# Designing a minibinder against flavodoxin

The target is a bacterial flavodoxin: MKKIGLFYGSTTGNTETAATAIAAALGIGNVTLHDIAETPPETLSSYDNIILGTSTWGFGELQDDWQNALSEIENLDFTGKTVAFFGLGNQYSYSDVFQDAMGILYETVHKKGADIVGAWPTAGYEFDESRAVVNDNFIGLALDNDNQPDRTPQRIEQWAGQLKNLFQ

The starting design is a 78-residue minibinder: RDQQPPGGKMPEKIYPIDEIIARTAKRMARVREKVKDPELAAEMLQDLLASMKFWARALLATTDDEESRRIARALIAQ

Modelled complex:
Amino acid sequence: MKKIGLFYGSTTGNTETAATAIAAALGIGNVTLHDIAETPPETLSSYDNIILGTSTWGFGELQDDWQNALSEIENLDFTGKTVAFFGLGNQYSYSDVFQDAMGILYETVHKKGADIVGAWPTAGYEFDESRAVVNDNFIGLALDNDNQPDRTPQRIEQWAGQLKNLFQ
Amino acid sequence: RDQQPPGGKMPEKIYPIDEIIARTAKRMARVREKVKDPELAAEMLQDLLASMKFWARALLATTDDEESRRIARALIAQ
Repeated sequence: MKKIGLFYGSTTGNTETAATAIAAALGIGNVTLHDIAETPPETLSSYDNIILGTSTWGFGELQDDWQNALSEIENLDFTGKTVAFFGLGNQYSYSDVFQDAMGILYETVHKKGADIVGAWPTAGYEFDESRAVVNDNFIGLALDNDNQPDRTPQRIEQWAGQLKNLFQ
Repeated sequence: RDQQPPGGKMPEKIYPIDEIIARTAKRMARVREKVKDPELAAEMLQDLLASMKFWARALLATTDDEESRRIARALIAQ
């Protein structure tokens, strides 16, 4: 498996913690972690395997560091790259925008030619609306540490196992 | 928790006062309906109140509309 670039945007540290756990499940030697706040977006071009991680803010907005990088990311070509996503959200308190930031990142890189992997079932979640749902699946791993913290370790383990078969 | 910026940081998007109120009310109702643990529900409701105050402060800092400013101040004082 080629090296994975894992890029995360984290304001309170919860997304960084999830990123670290995902990297551990994939094998530490397989993954390089990048905080998008401190990483030139052109670094994405160095990887054939990419994971993007974010939380959702406000009424469905992208996390600030991702938002600041977005215009540069939109200028990149993702053709031939395999991209997976994970998101943190609260399905009850923010039921109307559950995982919307993950959906925004998906739309951004998908239109730039990325091959998207790591879709995740919506079964086991309760939410009203999500920009991250395409064809009845989340386009990436949905995590809810506020309402379902006991589910996170097994969700990460299962999802990482899937990615090992899907990455280049 | 990762769904609001830290205190003191100005967000890039500003919401009208009616949207702040309507969205907060809907979210609080959803928590009351779905979250069964009363201590967890109380924590989530307090987080939603703090989020409402954050967005109200952001609006107050950017709008000239007097009615919106009056309502935002009232929400912040809660």

The site is made largely of loops. One stretch of the target, from S55 to E61, presents the aromatic side chains of W57 and F59 on either side of G58. Another, from G89 to V97, presents Y92, S93 and Y94. Acidic target residues are spread across the site, including E61, D64, D96, E126, D128 and D146.

The binder meets this surface with its long N-terminal loop and two helices. The loop runs past the target's T12, W57 and E61, helix 1 lies along F59 and the Y92 region, and helix 2 reaches D146, Y94 and G58.

All the structures and outcomes here are computed predictions, and no binding has been measured by experiment. Each mutation is made in the binder, on the running best, and the mutant is compared with that design.

## 1. R23H

R23H ranks worse than the starting design. In helix 1, R23 rests against the target's F59 and forms a salt bridge with its D96. Histidine keeps the F59 contact but, being shorter and mostly uncharged, offers D96 only a hydrogen bond. Elsewhere, the binder's K9 loses its salt bridge to the target's D64 and the binder's E19 leaves F59, so the cost cannot be assigned to the D96 pairing alone.

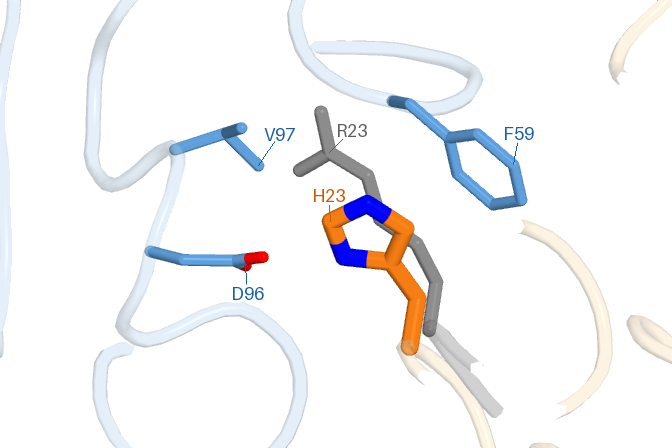
R23H beside the target's F59, D96 and V97, with the old side chain in gray, the new one in orange and target residues in blue. Throughout, dashed lines are the polar contacts of just the one model drawn; the text goes by what most predictions agree on, which may be fewer bonds.

## 2. K9W

K9W is predicted to be deleterious. K9, in the N-terminal loop, pairs its positive charge with the target's D64. Tryptophan cannot form that salt bridge and finds no lasting partner on the target. A large hydrophobic side chain seems to be of little use beside this acidic patch.

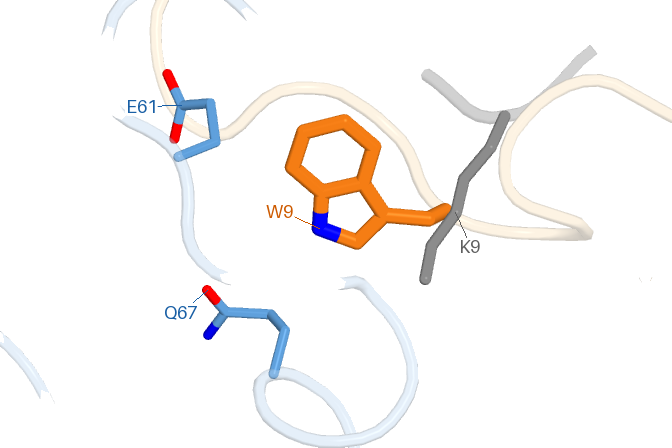
K9W near the target's E61 and Q67, with the old binder laid onto the new pose.

## 3. I20Y

The I20Y mutant ranks far worse. I20, in helix 1, makes a hydrophobic contact with the target's F59. With tyrosine there, the complex cannot be modelled with confidence, so there are no reliable new contacts to read. The larger ring may crowd F59 or disturb the binder's own packing.

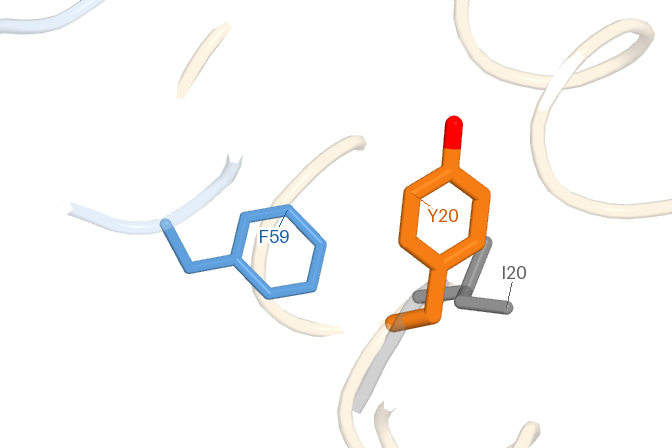
I20Y beside the target's F59, with the mutant laid onto the earlier design's pose.

## 4. V31L

Making V31L gives a design that ranks worse. V31 sits further along helix 1, against the target's S93. The mutant's placement on the target is too uncertain to interpret. Leucine reaches further than valine, and one possibility is that the helix lies too close to the target here to accept it.

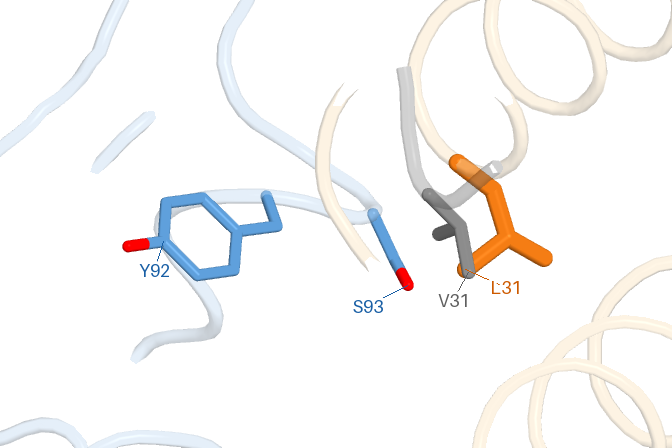
V31L with the target's Y92 and S93.

## 5. R23D

R23D is predicted to be neutral. Aspartate keeps the contact with the target's F59 but gives up the salt bridge to D96, whose charge it now shares. The binder's loop contacts also shift: E12 gains a backbone hydrogen bond to the target's D64 and Y15 meets the target's G58, while K9 loses its salt bridge and Y15 its hydrogen bond to the target's E61.

The gains may offset the losses, but the contacts do not explain why aspartate fares better than histidine. The salt bridge from position 23 is evidently dispensable in this mutant. The starting design remains the running best.

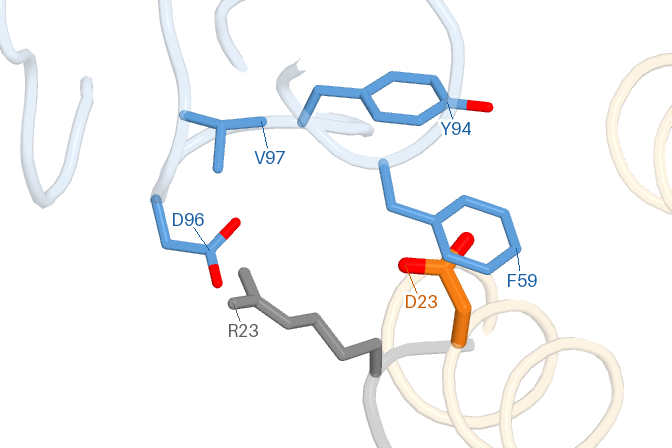
R23D with the target's F59, Y94, D96 and V97.

## 6. D2N

D2N ranks about level with the running best. Near the binder's N-terminus, D2 hydrogen bonds to the target's T12, lies against N14 and S55, and makes backbone hydrogen bonds with S55 and W57. Asparagine, its uncharged counterpart, only grazes W57, although the binder's Q3 now also touches that ring. A well-connected residue can apparently contribute little, perhaps because a chain end rearranges easily.

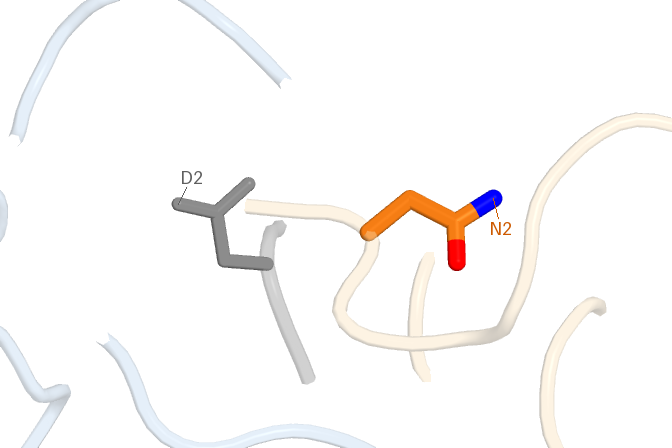
D2N, with the old binder laid onto the new pose and no target residue near enough to be drawn.

## 7. K34V

With K34V, the ranking is essentially unchanged. K34, at the end of helix 1, lies against the target's Y92 and forms a salt bridge with E126. Valine keeps the Y92 contact and drops the charge pair, and a little packing is lost elsewhere. Exposed salt bridges compete with water and often give little net benefit, which may be the case here.

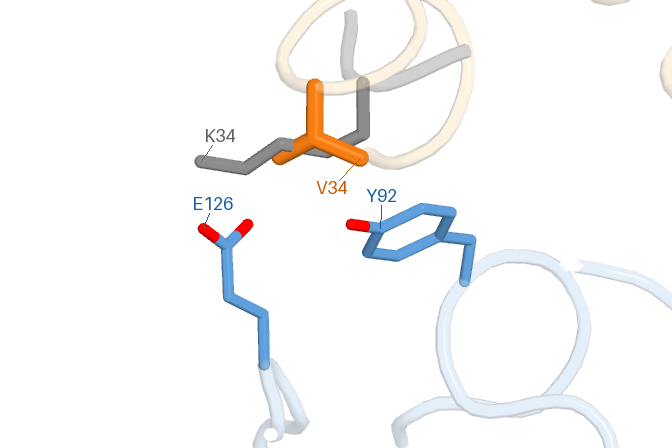
K34V with the target's Y92 and E126.

## 8. L48T

The mutation L48T is predicted to be deleterious. From helix 2, L48 covers the target's S93 and Y94. The shorter, more polar threonine loses Y94 and only brushes S93, and the binder's I20 also comes away from the target's F59. This spot probably needs a hydrophobic side chain long enough to reach the tyrosine ring.

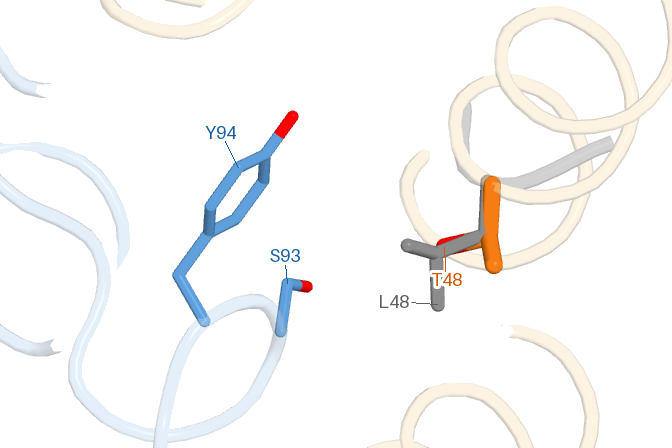
L48T with the target's S93 and Y94.

## 9. W55Y

W55Y ranks better and becomes the running best. In helix 2, W55 touches only the target's G58. Tyrosine keeps that contact, adds packing against F59 and hydrogen bonds to E61. Its ring suits the neighbouring phenylalanine and its hydroxyl suits the carboxylate, a likely source of the gain.

Other contacts adjust too. The binder's Q3 gains contacts with the target's N90 and Y94, while the binder's P6 leaves the target's T11, and the binder's Y15 and E19 each give up an interaction with F59.

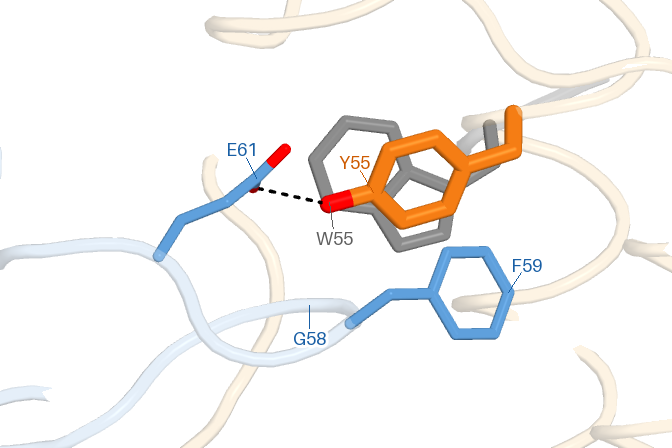
W55Y with the target's G58, F59 and E61.

## 10. R23M

R23M, made on the design carrying W55Y, is predicted to be strongly deleterious. Methionine still lies against the target's F59 but offers D96 no polar partner. The missing salt bridge is not a sufficient explanation, since R23D also lacks it and is neutral, albeit in the earlier background. A purely hydrophobic side chain may be poorly suited next to D96, but the contacts do not account for the size of the drop.

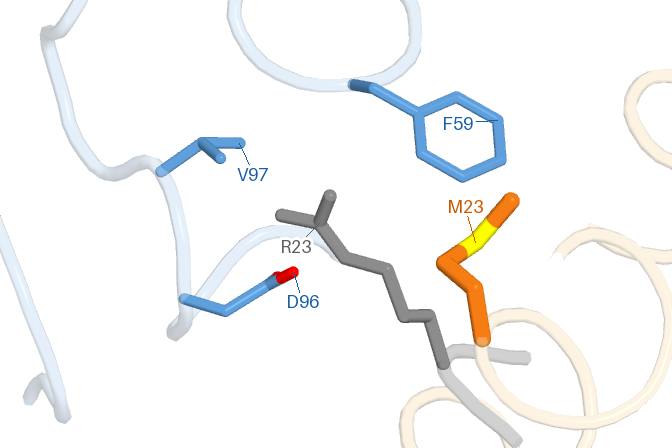
R23M with the target's F59, D96 and V97.

## 11. Q3T

The Q3T mutant ranks about the same as the running best. In the N-terminal loop, Q3 touches the target's T56, G89, N90 and Y94, and hydrogen bonds to the T56 backbone. The shorter threonine lets go of T56 but keeps the rest, including a backbone hydrogen bond to Y94. Reaching T56 appears to be optional.

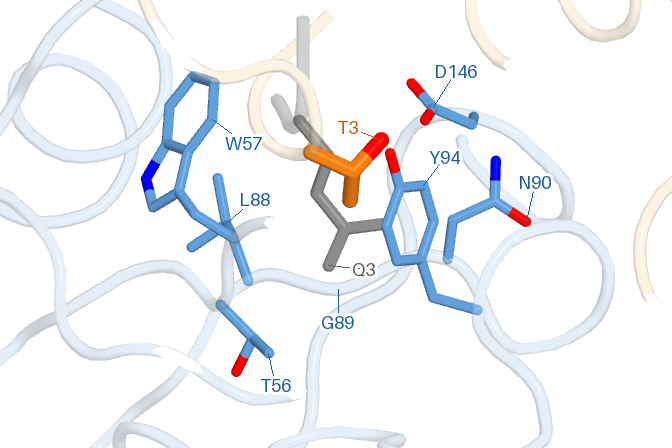
Q3T among target residues including T56, G89, N90 and Y94.

## 12. Q4Y

Q4Y is predicted to be neutral. The loop residue Q4 makes only glancing contact with the target's T12 and W57. Tyrosine settles against W57, as does the binder's D2, while the binder's Q3 slips off the target's T56. Pairing aromatic rings is often favorable, but on this presumably mobile segment it brings no net gain.

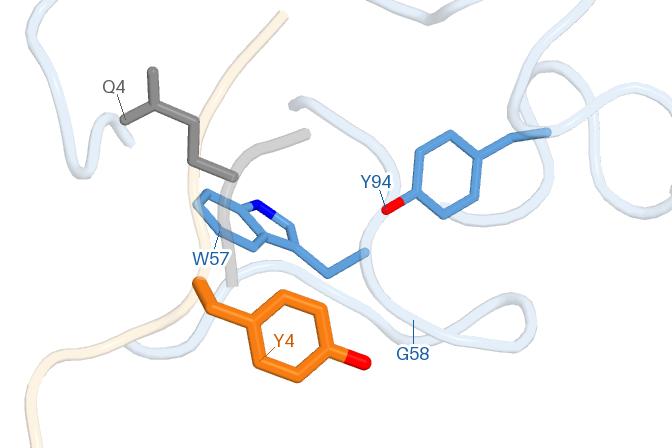
Q4Y near the target's W57, G58 and Y94, with the old binder laid onto the new pose.

## 13. R1Q

R1Q leaves the ranking about where it is. The binder's first residue forms a salt bridge with the target's D146 and a backbone hydrogen bond with T12. Glutamine loses both, but stays against D146 and hydrogen bonds to it. An uncharged donor seems to serve as well as a positive charge here.

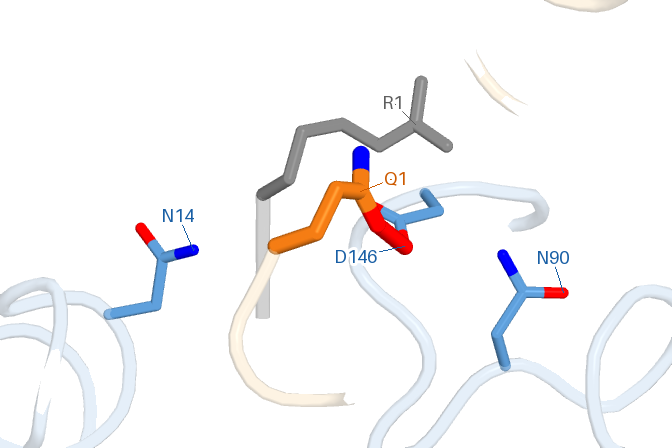
R1Q with the target's N14, N90 and D146.

## 14. M44Q

The predicted effect of M44Q is neutral. M44, in helix 2, leans on the target's D146. Glutamine is similar in length, and its amide instead hydrogen bonds to the target's N90 and N147. These bonds may only repay the lost packing and the cost of taking polar groups out of water. The running best still carries W55Y alone.

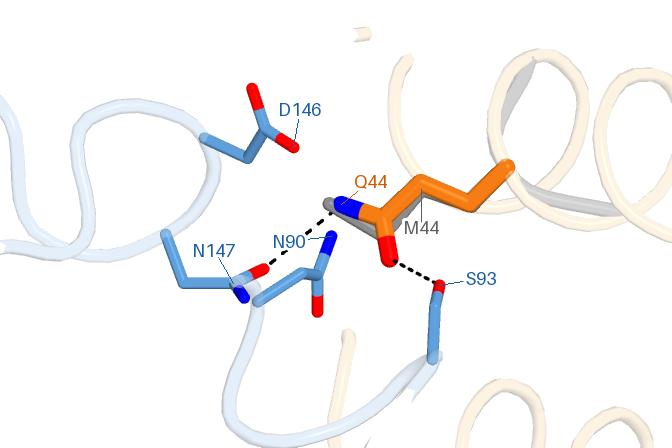
M44Q with the target's N90, S93, D146 and N147.

## 15. Y15I

Y15I is predicted to be beneficial and joins W55Y in the running best. Position 15 lies in the loop leading into helix 1. In the starting design its tyrosine hydrogen bonds to the target's E61 and the F59 backbone, but with W55Y in place it only rests against F59.

Isoleucine keeps that contact, and the one change elsewhere is that the binder's Q3 leaves the target's T56. The contacts therefore do not explain the gain. A compact hydrophobic side chain may fit better now that Y55 engages E61, or its branching may steady the loop.

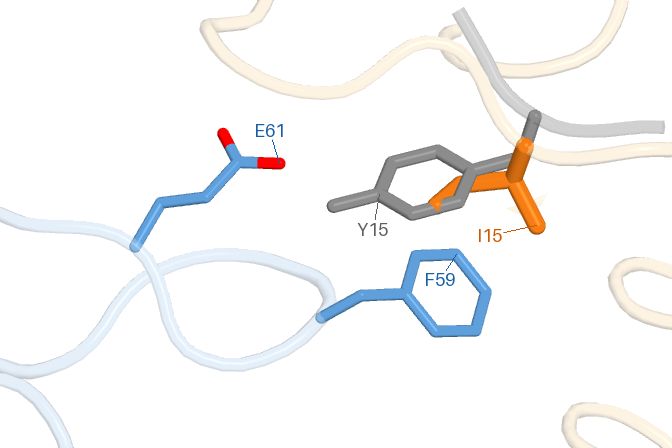
Y15I with the target's F59 and E61.

## 16. Y55L

Y55L ranks far worse than the running best. Y55 spans the target's G58, F59 and E61, whereas leucine reaches only F59 and cannot hydrogen bond to E61. The binder's E12 also loses contact with the target's Q67. Taken with W55Y, this suggests that hydrophobic contact alone is not enough: the position favors a ring that covers G58, ideally with a donor placed to reach E61.

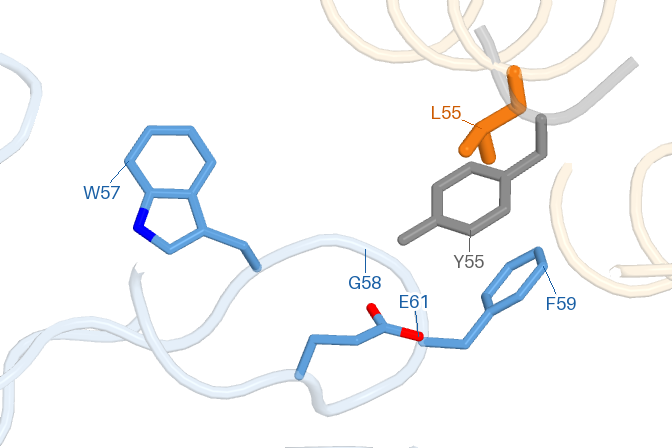
Y55L with the target's W57, G58, F59 and E61.

## 17. D2Y

D2Y neither raises nor lowers the ranking appreciably. Tyrosine abandons the aspartate's contacts with the target's T12, N14 and S55, and only skims W57. Meanwhile, the binder's Y55 gains a hydrogen bond to the target's F59 backbone. As with D2N, losing the network around position 2 carries no clear predicted cost.

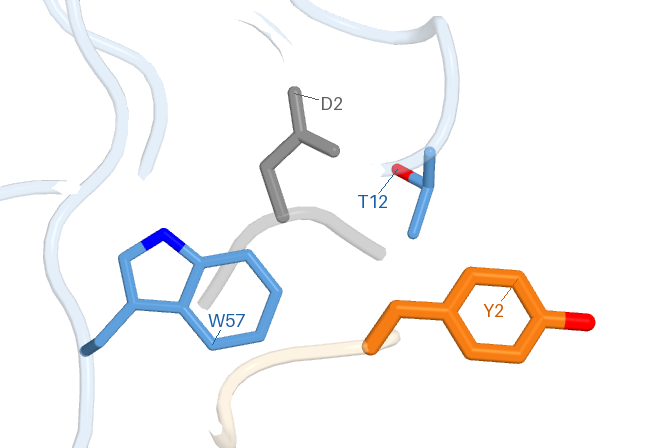
D2Y near the target's T12 and W57, with the old binder laid onto the new pose.

## 18. R27K

R27K is predicted to be strongly deleterious. From helix 1, R27 hydrogen bonds to the backbone of the target's G58, lies against F59, S93 and Y94, and forms a salt bridge with D96. Lysine retains the salt bridge and S93 but loses G58, F59 and Y94. The binder's L48 also leaves Y94, and its R30 loses a hydrogen bond to the target's S95.

Charge alone is thus insufficient. Arginine's broad, flat guanidinium group can donate hydrogen bonds in several directions while lying against aromatic rings, which probably lets it bridge the two target loops.

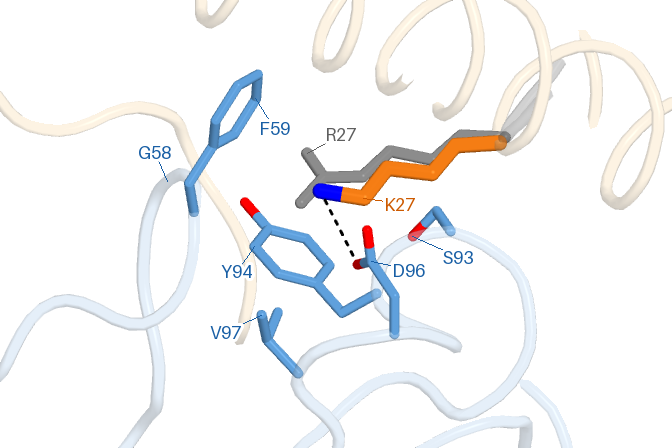
R27K with the target's G58, F59, S93, Y94, D96 and V97.

## What this target wants from a binder

The best design overall carries W55Y and Y15I. It ranks far better than the starting design, and its interface is predicted with confidence.

Its sequence is: RDQQPPGGKMPEKIIPIDEIIARTAKRMARVREKVKDPELAAEMLQDLLASMKFYARALLATTDDEESRRIARALIAQ

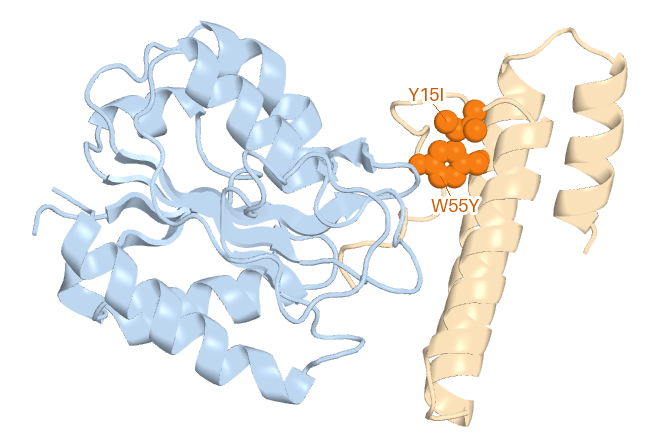
The whole final complex, with the target in pale blue, the binder in pale orange and the side chains changed from the start as orange spheres.

The predictions favor a binder centred on the target's G58 to E61 stretch and the facing S93 and Y94. At binder position 27, they favor arginine, which reaches both regions. At 55 they favor tyrosine, with its ring against G58 and F59 and its hydroxyl available to E61. Aliphatic side chains of suitable size complete the patch: I20 and, alongside Y55, I15 at the target's F59, V31 at S93, and L48 at S93 and Y94.

Around this patch, the binder's K9 is preferred to tryptophan near the target's D64, and position 23 accepts arginine or aspartate better than histidine or methionine. Binder positions 1 to 4, 34 and 44 tolerate the mutations tried, with no predicted gain from new hydrogen bonds or aromatic contacts there.

The changes the predictions warn against are added bulk at 20 or 31, a short polar residue at 48, loss of the aromatic ring at 55, and treating lysine as a substitute for arginine at 27.